# Reshaping a minibinder against a peptidylprolyl isomerase

Our starting design was a 92-residue minibinder that laid a loop into a pocket of a eukaryotic peptidylprolyl isomerase, with two helices alongside.

The target: MPIDIGISEADLEKRGYILHTTKPGAAGGVKPTEGKKIVMSYKGMLVDGTVFDQSERFETLIGVGAVIGGWDKGVMEMTVGQEGRLVCHHTHAYGADGDPTPPAIPPFATLVFDVKLLNIL

The starting binder: RRYEDYEGLDREVDAEELLRYIRRGPRNYGPFSDERKARLLARLPEENDLEGRSVTGAEFLELVFSRPELRGLRNLERFIIAIVRAYYRELQ

In silico complex, binder last:
């Protein structure tokens, strides 16, 4: 069963990504700023539901091109404790190349991430 | 070649040592779990293939990414370039 990405493919293509909040963060909470190190949990999926990767604790710099474009933009909209479904058009993911590392990400794949912002370091 | 434009990668280094640095690197690219990162890096040449070689960073990148099985993998290429640049900064 395909994942409901909550947006038409045409609109996703125009936006590049969309973040659907599934659990709000703390009121008045802090968002990551460019260059901050953050801690995330995530489950990464293809639209058909195939899980290509997941981590309960993933550290990265944000806003500096260390992760795909949909993450750099979408995660900077989150506050600590927020959970969401981050949908990345392939232009904001792995594009025409995909990533053949098994489980493979095919060329032109829209990616779906269930994410939680655990901390800003 | 296409990597010659990257400034600061023209010092010759031990190719085997550079490859070991790449494999040990805790650089976060992704999002990739540690397990997926290890599978990605396993696609690089084996250390024995580079034994005794001295290369510039640009020559190293050309050597690796001229291999047919790695050609066109721009995400892997960006990942490896970032690590090579980090290695050279540590030589400074």
């Amino acid at each position: 069963m395909p994942i409901d990405i909550g947006i038409s493919e045409a609109d996703l293509e125009k936006r590049g990504y969309i973040l659907h909040t599934t659990k709000p963060g703390a009121a008045g909470g802090v968002k990551p700023t460019e260059g901050k190190k953050i801690v995330m949990s995530y489950k990464g999926m293809l639209v058909d539901g195939t899980v290509f990767d997941q981590s309960e604790r993933f550290e990265t710099l944000i806003g500096v091109g260390a992760v795909i474009g949909g993450w750099d933009k979408g995660v900077m909209e989150m506050t600590v404790g927020q959970e969401g479904r981050l949908v990345c058009h392939h232009t904001h993911a792995y594009g025409a190349d995909g990533d053949p590392t098994p489980p493979a990400i095919p060329p032109f794949a829209t990616l779906v991430f269930d994410v939680k912002l655990l901390n800003i370091l | 070649r296409r990597y010659e434009d990257y400034e600061g990668l023209d010092r010759e280094v031990d190719a085997e040592e550079l490859l070991r640095y790449i494999r040990r690197g805790p650089r976060n690219y992704g999002p990739f779990s540690d397990e997926r990162k290890a599978r990605l890096l396993a696609r690089l040449p084996e250390e024995n293939d580079l034994e005794g070689r001295s290369v510039t960073g640009a020559e190293f990148l050309e050597l690796v990414f001229s291999r047919p099985e790695l050609r066109g993998l721009r995400n892997l290429e960006r990942f490896i370039i970032a690590i090579v640049r980090a290695y050279y900064r540590e030589l400074q």

In that loop, binder Pro31 sat among target Tyr42, Phe58, Ile68, Trp71 and Phe113, while binder Phe32 leaned on target Tyr94. From the binder's second helix, Arg36 reached target Asp99, and from its fourth, Asn75 met target Tyr94 and Gly98.

Every structure and outcome here was computed, and none was measured. A script chose the replacements, making each variant from the best design so far, which we will call the parent.

## 1. Asparagine 28 to glycine, proline 31 to arginine

With asparagine 28 changed to glycine and proline 31 to arginine, the binder was expected to bind less tightly. Binder Asn28 had rested on target Phe58 and Thr60, and binder Pro31 had filled the aromatic pocket. The variant could not be placed confidently. Burying a charge was plausibly costly, though either replacement could have been responsible.

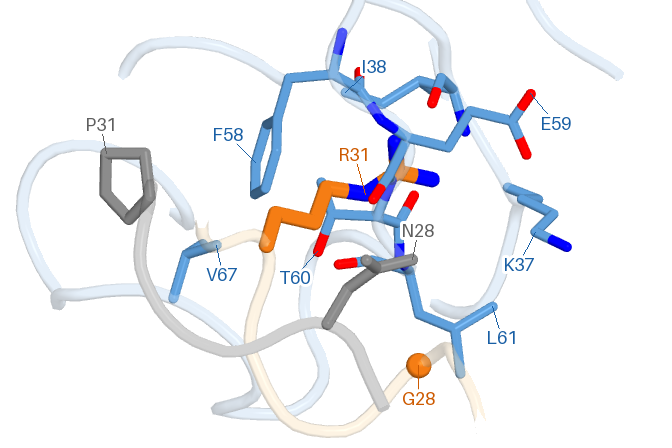
Proline 31 to arginine and asparagine 28 to glycine on the parent's pose, old side chains gray and new orange, with target residues including Phe58 and Thr60 blue. Only one of the repeated predictions is pictured each time, with dashes for its possible hydrogen bonds; a bond that most other predictions lack is treated as absent in the text.

## 2. Proline 31 to phenylalanine, arginine 36 to lysine

Once proline 31 went to phenylalanine and arginine 36 to lysine, predicted binding loosened. Binder Arg36 had formed a salt bridge with target Asp99 and hydrogen bonds to the target backbone at Phe52, Thr101 and Pro103. No reliable pose emerged. Lysine keeps the charge but offers fewer hydrogen-bond donors, and phenylalanine may have crowded the pocket.

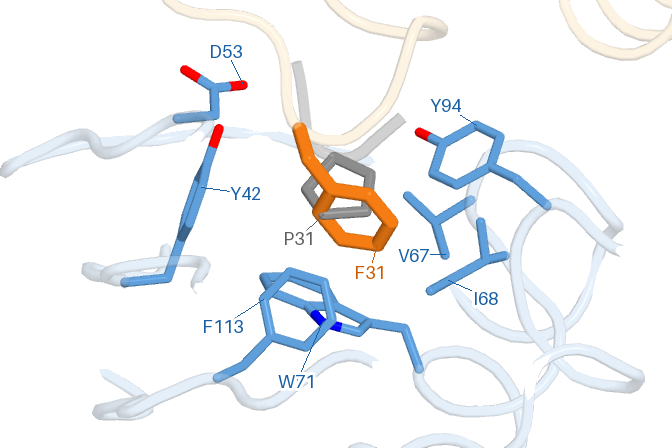
Proline 31 to phenylalanine, among target Tyr42, Ile68, Trp71 and Phe113.

## 3. Tyrosine 29 to arginine, arginine 39 to alanine

The variant taking tyrosine 29 to arginine and arginine 39 to alanine was modelled as a weaker binder. Binder Tyr29 had only grazed target Ala66, while binder Arg39 had hydrogen-bonded to the backbone of target Pro102. Alanine's side chain cannot make that bond, which perhaps mattered, but the new pose was uncertain.

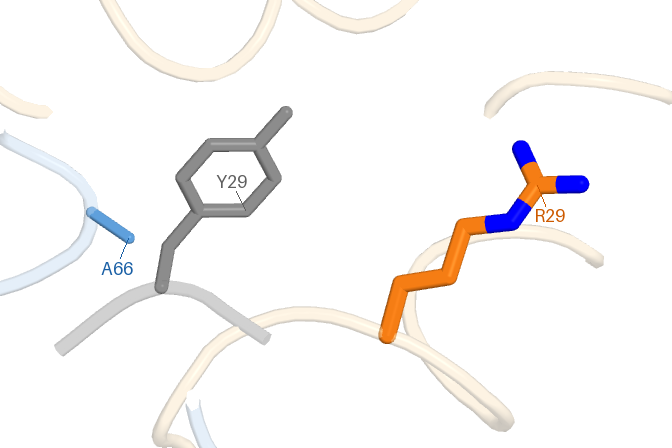
Tyrosine 29 to arginine on the parent's pose, beside target Ala66.

## 4. Leucine 40 to isoleucine, alanine 82 to arginine

Our calculations indicated that leucine 40 to isoleucine, with alanine 82 to arginine, favored complex formation. Binder Leu40 had merely brushed target Asp99 and Thr101, whereas isoleucine settled against Thr101. Binder Ala82 had lacked a steady partner, whereas the longer arginine hydrogen-bonded to the backbone of target Gly65. Either could have helped, and both were carried forward.

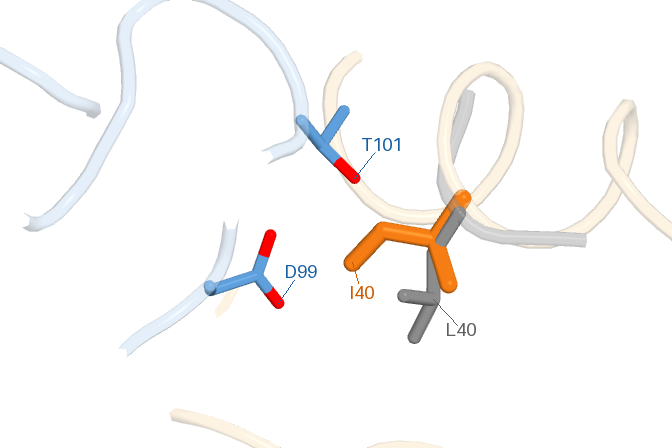
Leucine 40 to isoleucine, beside target Asp99 and Thr101.

## 5. Isoleucine 40 to phenylalanine, asparagine 75 to methionine

By the model's reckoning, isoleucine 40 to phenylalanine with asparagine 75 to methionine made a far weaker binder than the parent. Binder Asn75 had hydrogen-bonded to the target backbone at Tyr94 and Gly98, and methionine lacks its amide. Phenylalanine may also have been too bulky beside target Thr101, though no dependable pose showed this.

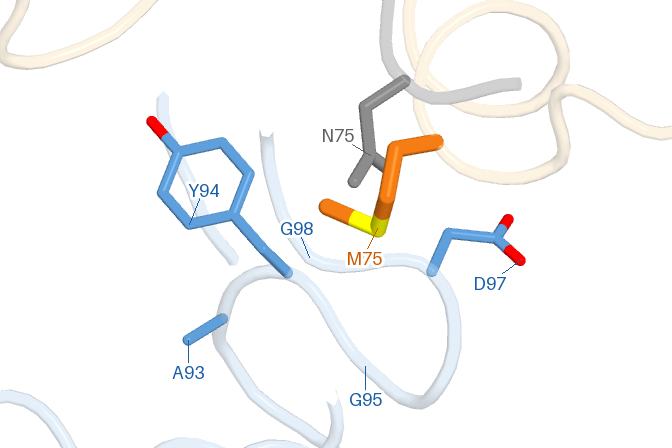
Asparagine 75 to methionine, near target Tyr94, Asp97 and Gly98.

## 6. Glycine 30 to asparagine, phenylalanine 32 to arginine

Glycine 30 to asparagine, with phenylalanine 32 to arginine, was predicted to be a major setback. The backbone of binder Gly30 had hydrogen-bonded to target Ile68 and Tyr94, and binder Phe32 had lain against that tyrosine. The variant's placement was unresolved. Such a close backbone approach may need glycine, and the lost ring may also have counted.

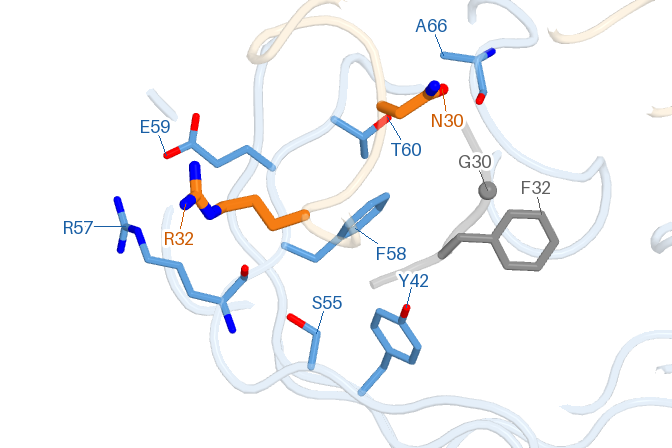
Phenylalanine 32 to arginine and glycine 30 to asparagine on the parent's pose, with target Tyr42, Phe58 and Ala66.

## 7. Phenylalanine 32 to serine, arginine 36 to asparagine

With phenylalanine 32 changed to serine and arginine 36 to asparagine, the binder was expected to bind much less tightly. The model found no convincing pose. Both side chains became shorter, probably giving up the packing on target Tyr94 along with the salt bridge to target Asp99.

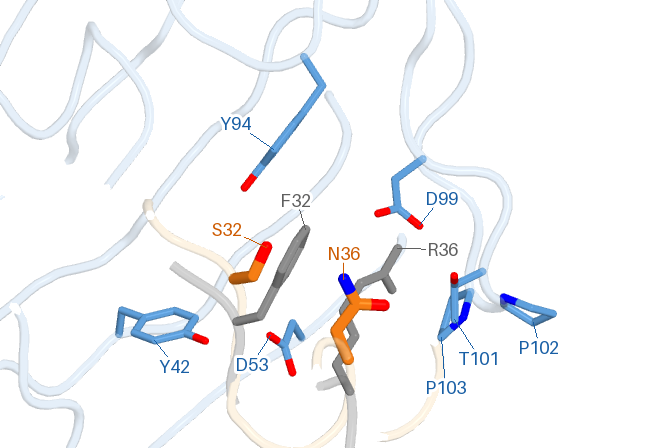
Arginine 36 to asparagine and phenylalanine 32 to serine on the parent's pose, near target Asp53, Tyr94 and Asp99.

## 8. Arginine 43 to tyrosine

Once arginine 43 went to tyrosine, the binder was predicted to hold the target more loosely. Binder Arg43 had only skimmed target Pro100 and Thr101, and the variant had no trustworthy pose, so the contacts did not explain the loss.

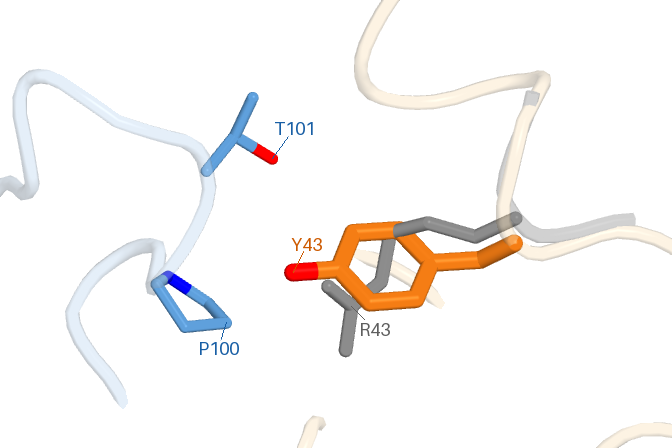
Arginine 43 to tyrosine, beside target Pro100 and Thr101.

## 9. Phenylalanine 32 to aspartate

As a variant of the parent, phenylalanine 32 to aspartate was computed to be a far weaker binder. Here we saw this position changed alone. Although the new arrangement was uncertain, a small, charged carboxylate was presumably a poor substitute for a hydrophobic ring against target Tyr94.

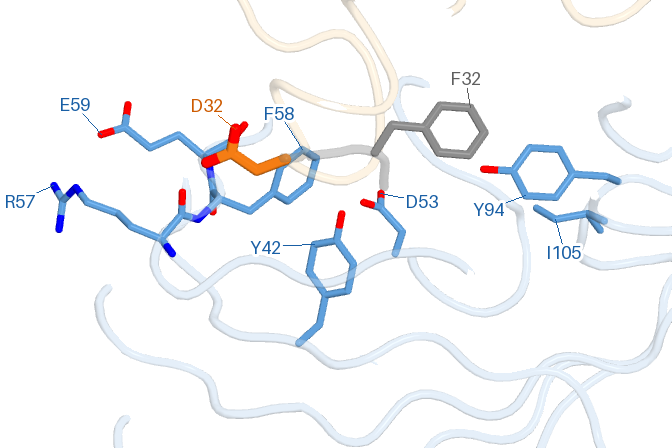
Phenylalanine 32 to aspartate on the parent's pose, with target Tyr42, Tyr94 and Ile105.

## 10. Glycine 30 to glutamate, asparagine 75 to phenylalanine

Our calculations indicated that glycine 30 to glutamate, with asparagine 75 to phenylalanine, strongly disfavored complex formation. Both original residues had hydrogen-bonded to target Tyr94. Lacking a credible pose, we could only infer that glutamate crowded the loop's approach, that the amide was missed, or both.

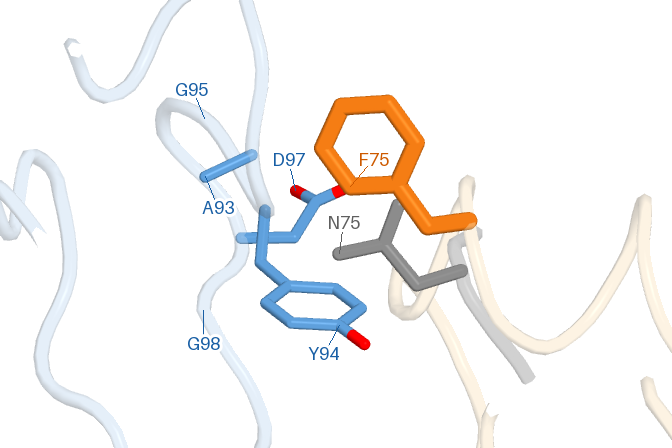
Asparagine 75 to phenylalanine on the parent's pose, near target Tyr94 and Gly98.

## 11. Proline 31 to isoleucine, asparagine 75 to lysine

By the model's reckoning, proline 31 to isoleucine with asparagine 75 to lysine gave a much weaker binder. Binder Pro31 had nestled against target Val67, Trp71 and their neighbors, while binder Asn75 had held the target backbone. Either anchor may have been disturbed, but the variant could not be positioned reliably.

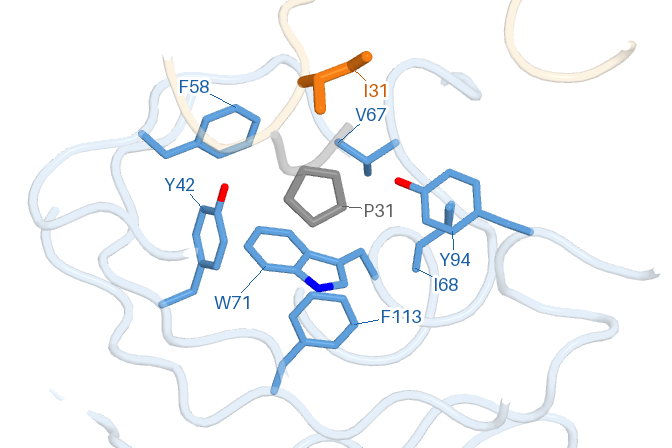
Proline 31 to isoleucine on the parent's pose, among target Phe58, Val67 and Trp71.

## 12. Asparagine 28 to arginine, isoleucine 83 to threonine

Asparagine 28 to arginine, with isoleucine 83 to threonine, was a predicted improvement. In this parent, binder Asn28 had only brushed target Glu59, Thr60, Leu61 and Ala66, and arginine just grazed Ala66. Binder position 83 had no steady contact before or after. The contacts left the gain unexplained, and both replacements entered the parent.

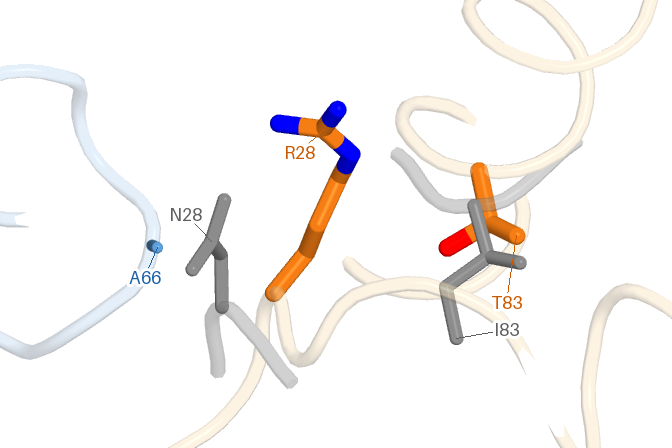
Asparagine 28 to arginine and isoleucine 83 to threonine, with target Ala66 and the old binder laid onto the new pose.

## 13. Isoleucine 40 to arginine

With isoleucine 40 changed to arginine, the binder was expected to bind far less tightly. Binder Ile40 had rested against target Thr101. A long, charged side chain may have fitted that spot poorly, though the model offered no firm pose.

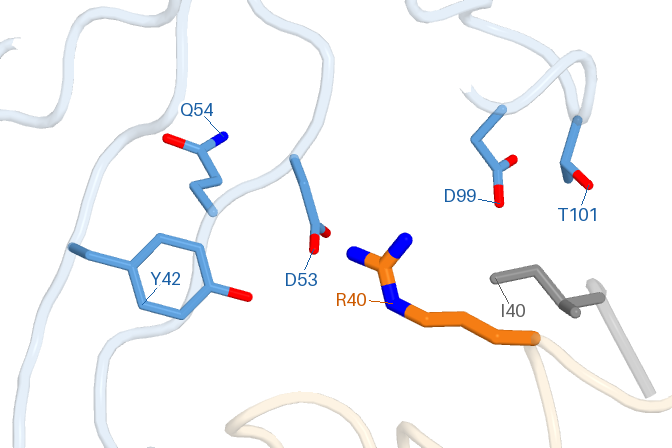
Isoleucine 40 to arginine on the parent's pose, near target Asp53, Asp99 and Thr101.

## 14. Arginine 28 to serine

Once arginine 28 went to serine, predicted binding tightened. Where binder Arg28 had scarcely reached target Ala66, serine tucked against target Thr60 and hydrogen-bonded to it. The small hydroxyl side chain apparently suited this polar edge, even though binder Arg36 lost its packing on target Thr101. This variant became the parent.

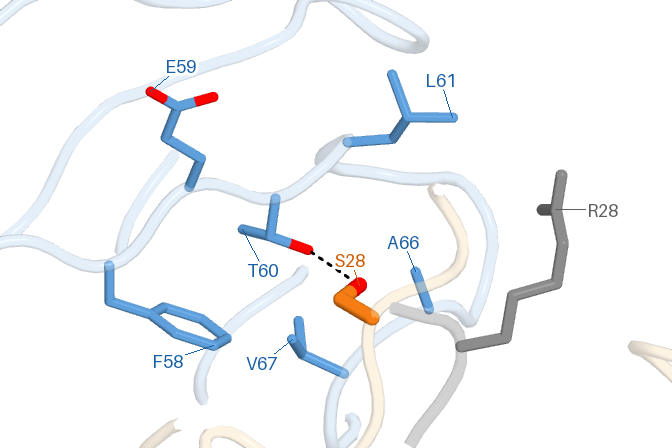
Arginine 28 to serine, near target Thr60 and Ala66, with the old binder laid onto the new pose.

## 15. Arginine 36 to isoleucine, arginine 74 to histidine

The variant taking arginine 36 to isoleucine and arginine 74 to histidine was modelled as a far weaker binder. Binder Arg36 had engaged target Asp53 and Asp99, and binder Arg74 had lain against target Asp97. The pose became doubtful. Removing positive charge beside these aspartates probably hurt, though neither replacement was tested alone.

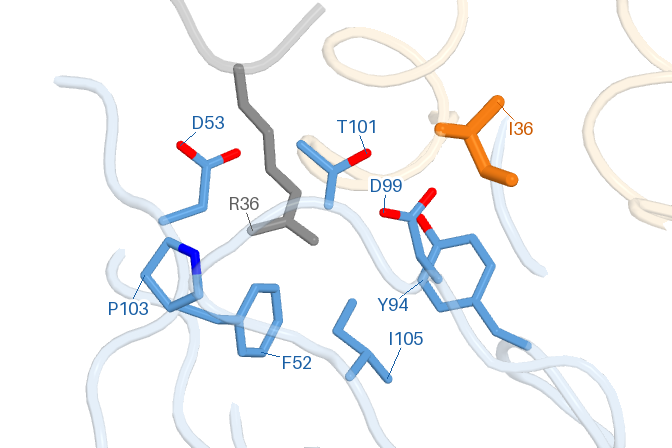
Arginine 36 to isoleucine on the parent's pose, among target Phe52, Asp53 and Asp99.

## 16. Serine 33 to histidine

Our calculations indicated that serine 33 to histidine strongly disfavored complex formation. Binder Ser33 had hydrogen-bonded through its backbone to target Tyr42 and Asp53, and through its hydroxyl to that same aspartate. No clear pose emerged, but an imidazole ring was plausibly too large for this network.

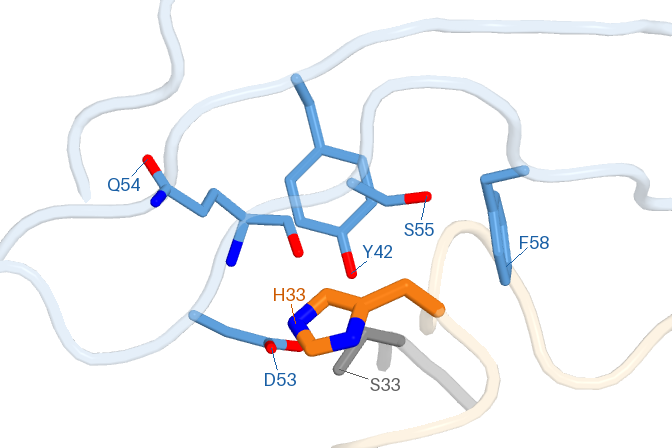
Serine 33 to histidine on the parent's pose, beside target Tyr42 and Asp53.

## 17. Proline 31 to isoleucine

By the model's reckoning, proline 31 to isoleucine alone made a far weaker binder. Isoleucine stayed in the pocket and gained a backbone hydrogen bond to target Tyr94, while binder Arg36 regained its packing on target Thr101. But isoleucine missed target Phe58, and binder Gly30 lost its bonds to target Ile68 and Tyr94. Proline's ring therefore seemed to shape the loop as well as fill the pocket.

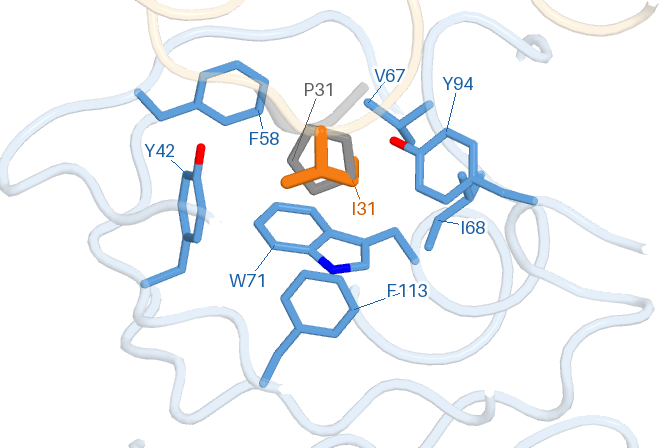
Proline 31 to isoleucine, among target Phe58, Ile68, Trp71 and Tyr94.

## 18. Phenylalanine 32 to leucine, isoleucine 80 to phenylalanine

Phenylalanine 32 to leucine, with isoleucine 80 to phenylalanine, was predicted to be a large setback. Binder position 32 traded packing against target Tyr94, Asp99 and Ile105 for a backbone hydrogen bond to target Tyr42, and binder Gly30 lost its bond to target Tyr94. The flat ring was probably missed. Binder position 80 had no steady target contact either way, but could have acted through the fold.

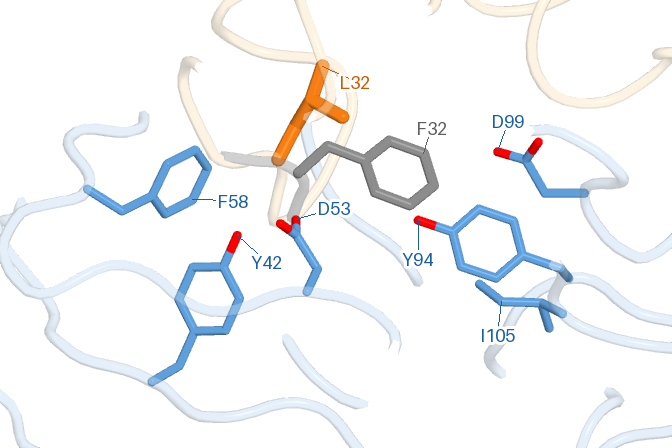
Phenylalanine 32 to leucine, near target Tyr42, Tyr94 and Ile105.

## What the target asked of a binder

The best design was variant 14, carrying Ser28, Ile40, Arg82 and Thr83: RRYEDYEGLDREVDAEELLRYIRRGPRSYGPFSDERKARILARLPEENDLEGRSVTGAEFLELVFSRPELRGLRNLERFIIRTVRAYYRELQ

It was predicted to bind far better than the start, with moderate confidence in its interface.

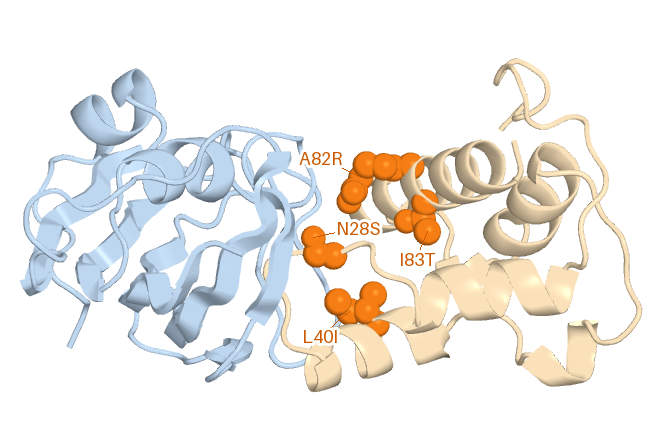
The whole final complex, target pale blue and binder pale orange, with side chains that differ from the start as orange spheres.

The predictions favored a binder loop with Gly30 for close backbone bonding, Pro31 in the aromatic pocket, Phe32 against target Tyr94, and small hydroxyl side chains at 28 and 33 for target Thr60 and Asp53. On the binder's helices, they favored a compact hydrophobic residue at 40 and, for unclear reasons, arginine at 43. Binder Arg36 beside the target's aspartates, and binder Arg39, Asn75 and Arg82 on the target's backbone, were supported only by paired replacements. Above all, the predictions argued against giving up the loop's proline or phenylalanine, adding bulk at 33, or putting charge at 32 or 40.